# Designing a nanobody against succinate dehydrogenase

The target is succinate dehydrogenase from Paracoccaceae, possibly a single domain of it.

Target sequence: MRALVSIVALTGLCACQMSAPLQQSAEEAARGQAKTVVNTVVESKMPGLNAAPVTDCIIDNASMNEVFTIAKAAVTGIDDSTVSTVMDIAKRPDTVTCIAKNKLGLN

Starting nanobody, numbered sequentially along the chain: QVQLVESGGGLVQAGGSLRLSCAASGFIFSMSNMHWYRQAPGKEREWVAAILLRLGTTHYADSVKGRFTISRDNAKNTVYLQMNSLKPEDTAVYYCNVRLISSNGDIYEYWGQGTQVTVSS

Modelled complex:
Amino acid sequence: MRALVSIVALTGLCACQMSAPLQQSAEEAARGQAKTVVNTVVESKMPGLNAAPVTDCIIDNASMNEVFTIAKAAVTGIDDSTVSTVMDIAKRPDTVTCIAKNKLGLN
Amino acid sequence: QVQLVESGGGLVQAGGSLRLSCAASGFIFSMSNMHWYRQAPGKEREWVAAILLRLGTTHYADSVKGRFTISRDNAKNTVYLQMNSLKPEDTAVYYCNVRLISSNGDIYEYWGQGTQVTVSS
Repeated sequence: MRALVSIVALTGLCACQMSAPLQQSAEEAARGQAKTVVNTVVESKMPGLNAAPVTDCIIDNASMNEVFTIAKAAVTGIDDSTVSTVMDIAKRPDTVTCIAKNKLGLN
Repeated sequence: QVQLVESGGGLVQAGGSLRLSCAASGFIFSMSNMHWYRQAPGKEREWVAAILLRLGTTHYADSVKGRFTISRDNAKNTVYLQMNSLKPEDTAVYYCNVRLISSNGDIYEYWGQGTQVTVSS
């Protein structure tokens, strides 16, 4: 217990403080890559519409783990599981509300 | 810096063919999603075709399916629209379009100047 507590406390403090800028940079990069993937998926479902408002709403309502998963598809390729993940997020009540507010210009 | 330049428009008789080109610069072409739109006089701009380079898929408006083909040449950073079996109702200014994601994560839309296609009966 003493060795475990000491290691966790020191590692936790050092890891949190030293890794925070790297995690924020990785999150920003992942959001950018995920937006590219989400925009492509939305365009494939609704060709000819500007996908930007829908893309933003989907990304804003995704968990960070979902963002990283989607961002990987920018490198590995977009498959059916990627499309399903994007569409599942798009169907969430908060995402639907976000899309509706942007389309109608309501605040 | 982002530039889209359409060319290949002209006057053609009904039933004829024409190939439009969109030369692109100022962005990573091979990873982009490119679109063709058209606008006839007095009408709203309408979507015609898309090539989604990340998916490797093409998409067409119902009014042009089977007659138009969108394609690309990555070496020339150019998107093409092959238009076959042209009809007078295809008469319009044709525009190339791309949507790009900035470093901030914002999505920006860019348009070319357009090229006129006129189909005579």

Every structure and binding outcome here comes from computed models, not from measurements.

Candidate 1 is N33D, which puts a negative charge in the binder's CDR1. Asn33 has no contacts we can trust, because the starting design has no reliable placement on the target. Judged against that design, N33D confers diminished predicted binding. The variant has no dependable placement either, so contacts cannot explain the drop, and we keep Asn33.

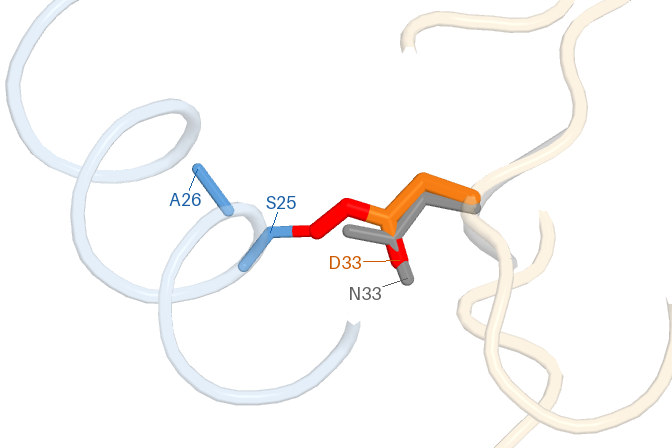
N33D near target Ser25 and Ala26, with the old binder laid onto the new pose, the old side chain gray, the new one orange and target residues blue. Here and below, any dashes link polar atoms that lie close in one sampled model; the text goes by what most predictions agree on, which may be fewer bonds.

Candidate 2 is R99K, a swap of positive side chains in CDR3, where Arg99 has no established partner yet. The change is predicted to make the binder inferior to the starting design. Lysine keeps the charge and gives up arginine's broad, flat tip, but with the pose still uncertain we cannot say whether that matters. Arg99 stays.

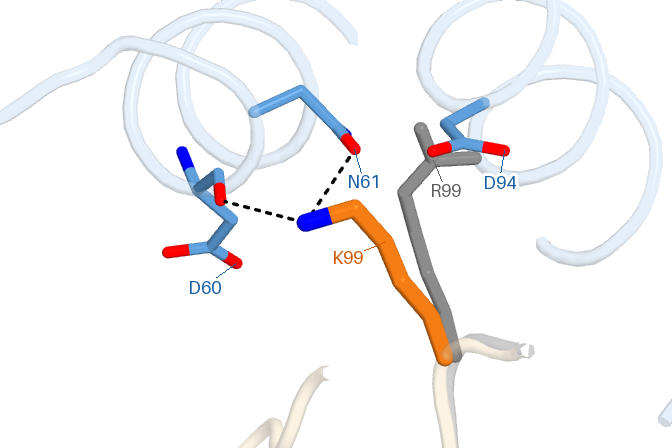
R99K near target Asp60, Asn61 and Asp94, with the old binder laid onto the new pose.

Candidate 3 is I101L, also in CDR3, where the contacts of Ile101 are likewise unknown. Compared with the start, the computed outcome is negative for binding. Leucine is just as hydrophobic and only branches in a different place. No convincing complex emerges to show why that hurts, and the change is dropped.

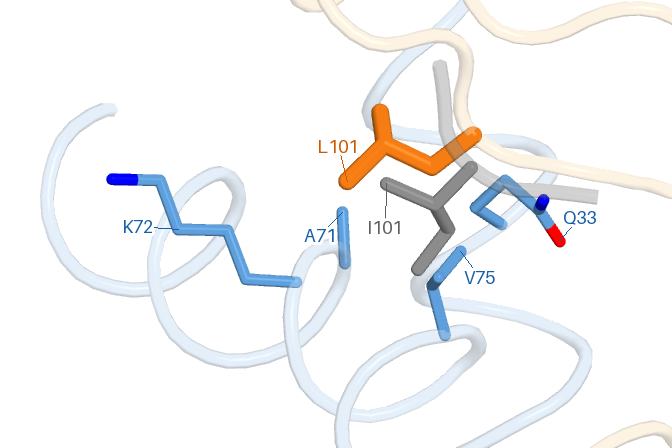
I101L near target Gln33, Ala71, Lys72 and Val75, with the old binder laid onto the new pose.

Candidate 4 is I107L, the same swap farther along CDR3, again at a residue with no trustworthy contacts. It confers diminished predicted binding relative to the start. The model remains unsure where the nanobody sits and offers no structural reason, so the starting sequence is still the best design so far.

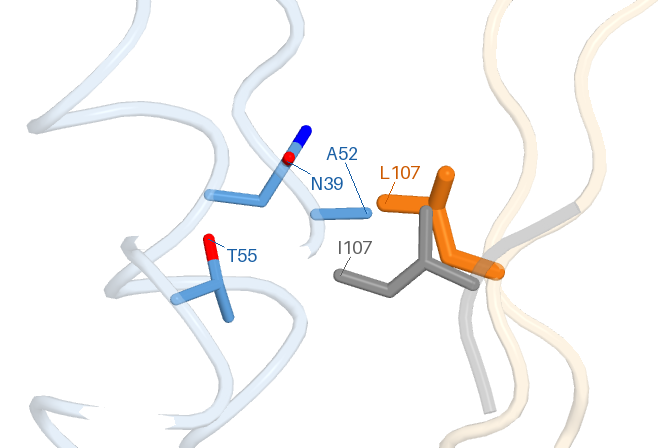
I107L with target Asn39, Ala52 and Thr55.

Candidate 5 is G105N, which adds a polar side chain at a CDR3 glycine with no known contacts. The change is predicted to make the binder far superior to the start. A well-defined pose now appears, in which Asn105 hydrogen bonds to the backbone of target Glu28 while its own backbone bonds to target Lys35. The amide probably anchors the loop against this helix, and replacing a flexible glycine may steady it too. We carry G105N forward.

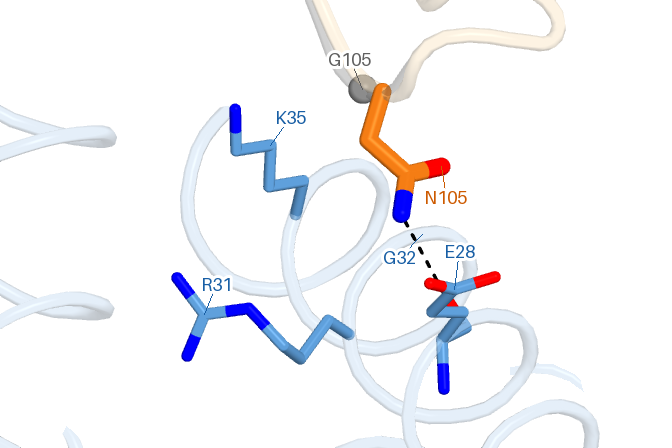
G105N with target Glu28, Arg31, Gly32 and Lys35.

Candidate 6 is I101Y. In the new pose, the binder's Ile101 rests against Lys35 and Thr36 on the target helix. Against the best design so far, the computed outcome is strongly negative for binding. Tyr101 touches the same residues, but Asn105 loses its bond to the Glu28 backbone. The larger ring likely nudges CDR3 away from its anchor, and the change is set aside.

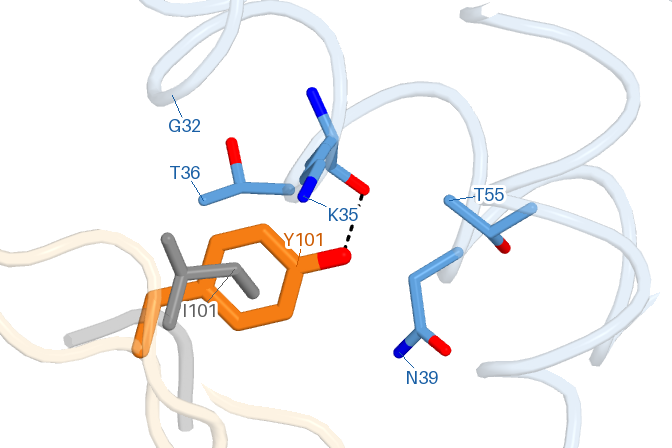
I101Y with target Gly32, Lys35, Thr36, Asn39 and Thr55.

Candidate 7 is I101T, which puts a smaller, polar residue at that contact with target Lys35 and Thr36. Judged against the best design so far, it confers greatly diminished predicted binding. The complex can no longer be placed reliably. Threonine branches like isoleucine but offers less hydrophobic surface for the lysine's carbon chain. Together with the leucine and tyrosine results, this suggests that size, shape and hydrophobicity all matter, so Ile101 stays.

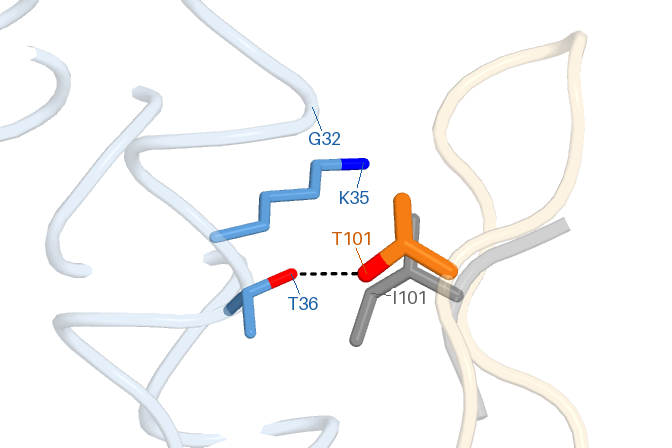
I101T with target Gly32, Lys35 and Thr36.

Candidate 8 is N33S. The binder's Asn33 now hydrogen bonds to target Thr40 and lies against Glu43. The change is predicted to make the binder far inferior to the best design so far. With Ser33, the pose becomes uncertain again. Serine may be too short to reach these partners, while the earlier aspartate would bring a negative charge beside Glu43 in this pose. We keep the neutral amide.

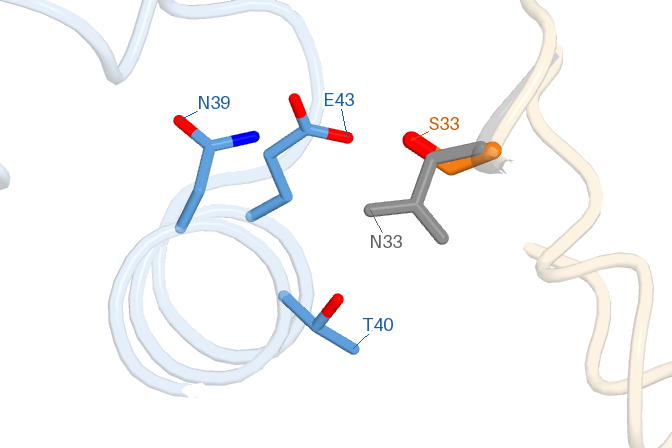
N33S near target Asn39, Thr40 and Glu43, with the variant laid onto the earlier design's pose.

Candidate 9 is M31A, which trims a CDR1 methionine that only grazes target Ala74. Compared with the best design so far, the computed outcome is essentially flat for binding. Ala31 makes no consistent contact with the target, which suggests that the methionine's touch contributes little. The change is not carried forward.

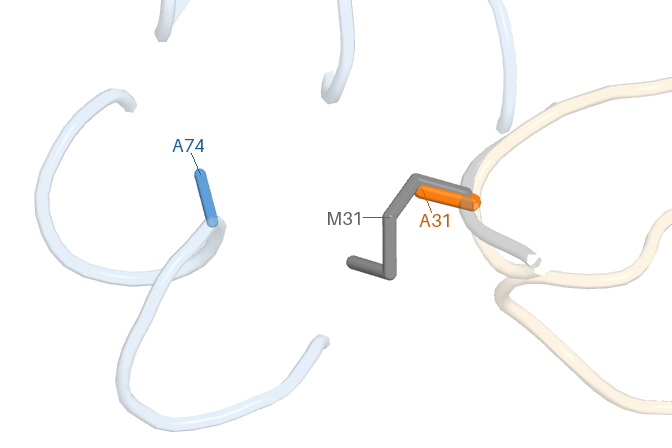
M31A with target Ala74.

Candidate 10 is L52I, in CDR2, where Leu52 sits against Glu43 and Ser44 of the target helix. It confers diminished predicted binding relative to the best design so far. Ile52 touches the same residues, so the contacts alone do not explain the loss. Branching closer to the backbone may fit this surface less snugly. Leu52 stays.

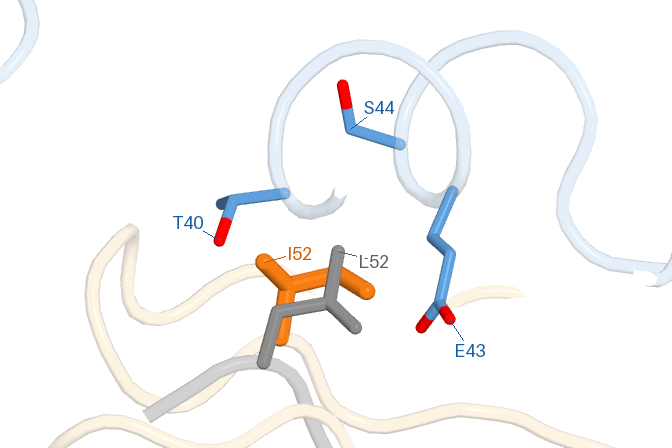
L52I with target Thr40, Glu43 and Ser44.

Candidate 11 is I107H. The binder's Ile107 lies against Ala52 and Thr55 on a neighboring target helix. The change is predicted to make the binder far superior to the best design so far. His107 keeps that packing and adds a hydrogen bond to target Asp56, which neither isoleucine nor leucine can offer. Elsewhere, Asn105 settles against target Gly32, and Arg99 loses a salt bridge to target Glu43. A ring that both packs and bonds seems well suited to this partly acidic patch, and I107H joins G105N.

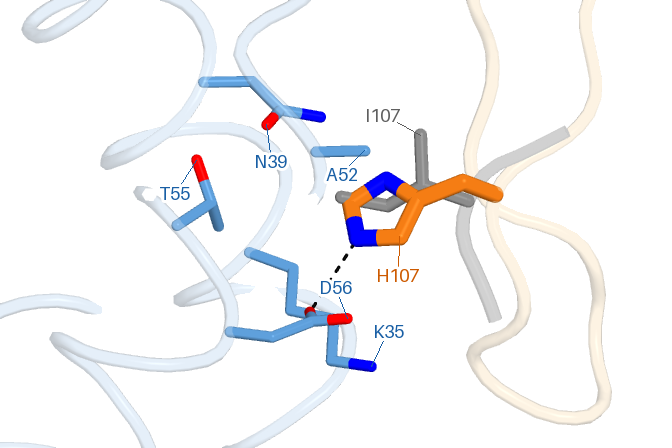
I107H with target Lys35, Asn39, Ala52, Thr55 and Asp56.

Candidate 12 is R99H, at an arginine that now leans on Asn50 in a target loop. Against the updated best design, the computed outcome is negative for binding. His99 trades that contact for a hydrogen bond to target Asn39, evidently a poor exchange. Since lysine also fell short earlier, arginine's reach and shape may matter more than charge alone. We keep Arg99.

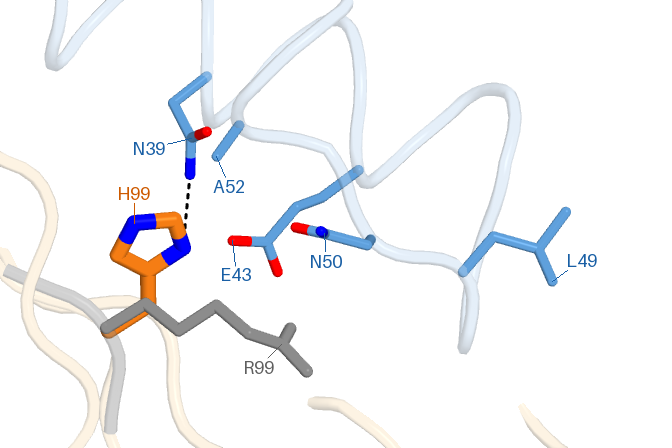
R99H with target Asn39, Glu43, Leu49, Asn50 and Ala52.

Candidate 13 is M31A again, now alongside His107, with Met31 still just brushing target Ala74. Judged against the best design so far, it confers no appreciable change in predicted binding. Ala31 again finds no lasting partner. The same result in both backgrounds suggests a position at the fringe of the interface, and Met31 remains.

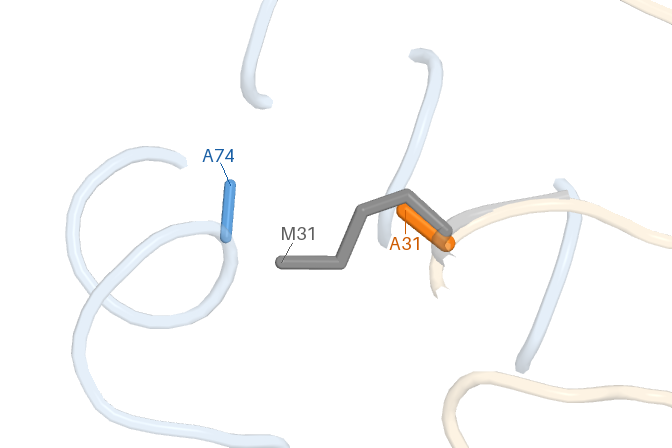
M31A in the His107 design, with target Ala74.

Candidate 14 is L52Y, which replaces the leucine on target Glu43 and Ser44 with an aromatic residue. The change is predicted to make the binder far inferior to the best design so far. Tyr52 keeps those contacts and even hydrogen bonds to the Glu43 backbone. However, the binder's Asn33 loses its packing on Glu43, and its Arg54 loses both a bond to target Thr36 and contact with Thr40. The bulky ring probably pushes its neighbors off the helix, so we discard it.

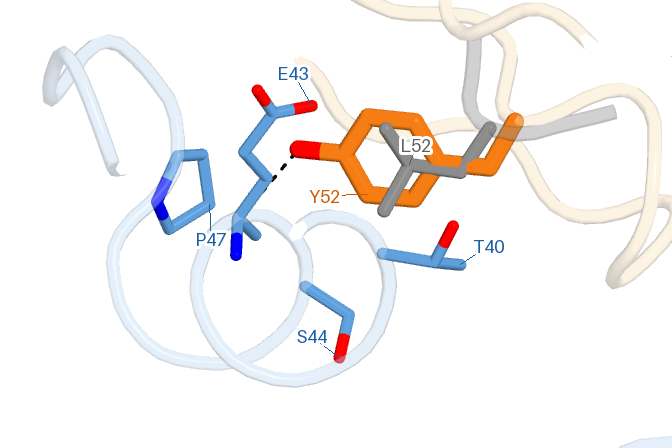
L52Y with target Thr40, Glu43, Ser44 and Pro47.

Candidate 15 is N105L. At this stage, Asn105 hydrogen bonds to the backbone and side chain of target Glu28, packs against Gly32 and bonds through its own backbone to Lys35. Compared with the best design so far, the computed outcome is strongly negative for binding. Leu105 keeps the backbone bond and rests against Lys35, but lets go of Glu28 and Gly32. The binder's Asn33, Arg54 and Arg99 also lose packing on target Thr40, Ile78 and Asn50, respectively. Leucine is similar in size to asparagine, so the amide itself likely helps hold the pose. Asn105 stays.

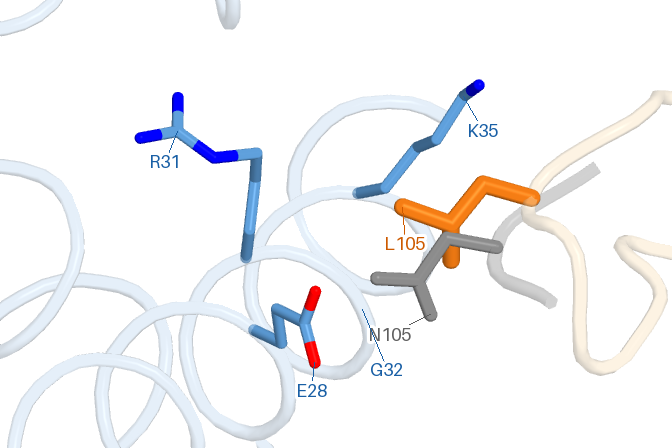
N105L with target Glu28, Arg31, Gly32 and Lys35.

Candidate 16 is L52H, which brings a polar ring to the leucine's spot on target Glu43 and Ser44. It confers greatly diminished predicted binding relative to the best design so far. The model no longer settles on a reliable complex. Histidine might seem a natural partner for a glutamate, but as with tyrosine, a rigid ring appears to fit poorly here. We keep Leu52.

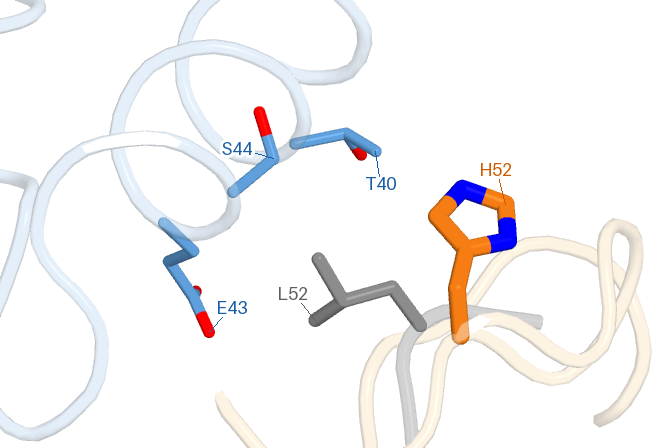
L52H near target Thr40, Glu43 and Ser44, with the variant laid onto the earlier design's pose.

Candidate 17 is R54M, in CDR2. Arg54 hydrogen bonds to target Thr36 and the Ala74 backbone, and packs against Thr40, Ala74 and Ile78. The change is predicted to make the binder superior to the best design so far. Met54 gives up those bonds and nestles against Thr36, Thr40 and Ile78. The binder's Asn33 gains a hydrogen bond to target Glu43, while Ile101 slips off Thr36 and Asn105 off Gly32. The threonine methyl groups and Ile78 form a fairly nonpolar patch that plausibly prefers a flexible, uncharged chain. We carry R54M forward.

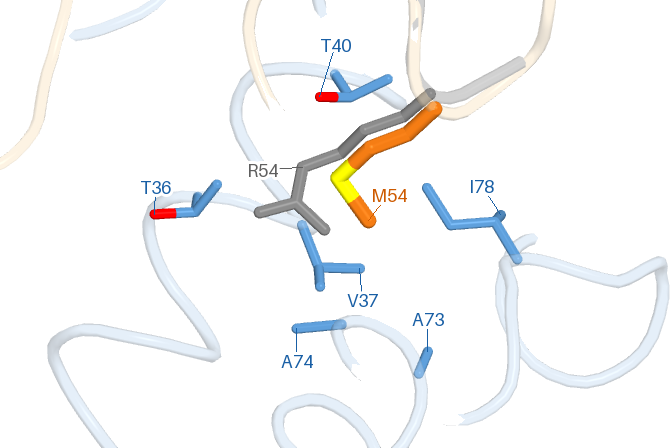
R54M with target Thr36, Val37, Thr40, Ala73, Ala74 and Ile78.

Candidate 18 is L52A, which cuts back the leucine lying on target Glu43 and Ser44. Against the best design so far, the computed outcome is strongly negative for binding. Ala52 only grazes target Thr40, and although Arg99 regains its salt bridge to Glu43, that does not compensate. Alanine probably leaves a gap that leucine fills better than any alternative tried, so the change is dropped.

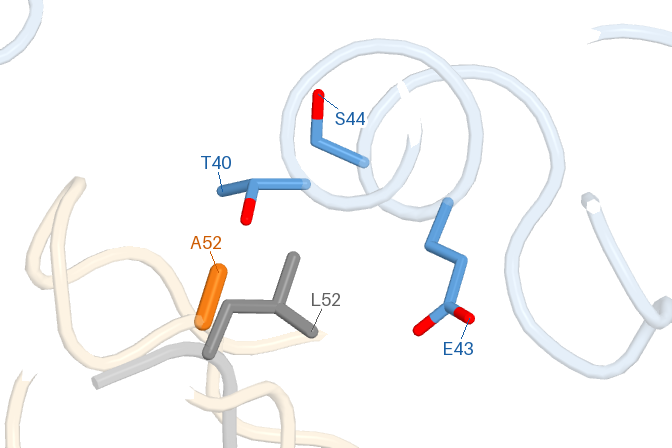
L52A with target Thr40, Glu43 and Ser44.

The best design overall carries R54M+G105N+I107H. It has a confidently modelled interface and far better predicted binding than the start.

Final sequence: QVQLVESGGGLVQAGGSLRLSCAASGFIFSMSNMHWYRQAPGKEREWVAAILLMLGTTHYADSVKGRFTISRDNAKNTVYLQMNSLKPEDTAVYYCNVRLISSNNDHYEYWGQGTQVTVSS

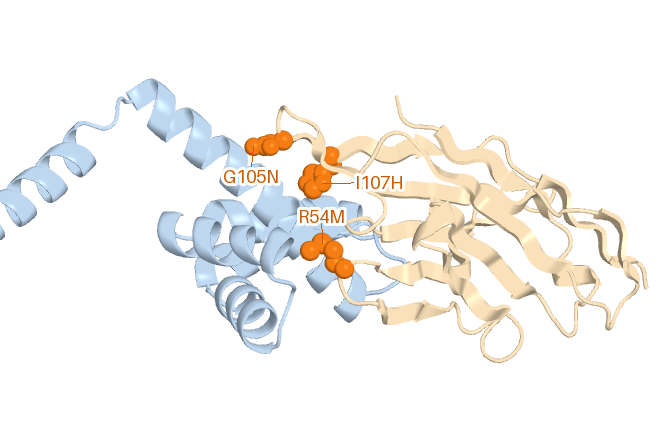
The final complex, with the target pale blue, the binder pale orange and the side chains that differ from the start shown as orange spheres.

For this target, the predictions favor a CDR3 held by well-placed polar groups: an asparagine at binder position 105 for target Glu28, and a histidine at 107 that covers Ala52 and Thr55 while bonding to Asp56. In the same loop, they prefer isoleucine at 101 against target Lys35 and arginine at 99 against Asn50. In CDR1, they favor a neutral amide at 33 for target Thr40 and Glu43, while position 31 tolerates methionine or alanine.

In CDR2, the models favor medium-sized hydrophobic side chains, with leucine at 52 on target Glu43 and Ser44, and methionine at 54 on Thr36, Thr40 and Ile78. Other binder residues complete the modelled interface but were never varied: His35 bonds to target Glu43, Trp47 covers Pro47 and Gly48, Leu55 meets Thr40 and Ile78, and His59 touches Ser44 and Pro47.

The predictions argue against rings or much smaller residues at 52 and 101, serine or aspartate at 33, lysine or histidine at 99, and glycine or leucine at 105. They also discourage chasing an extra hydrogen bond or salt bridge at the cost of the packing around it.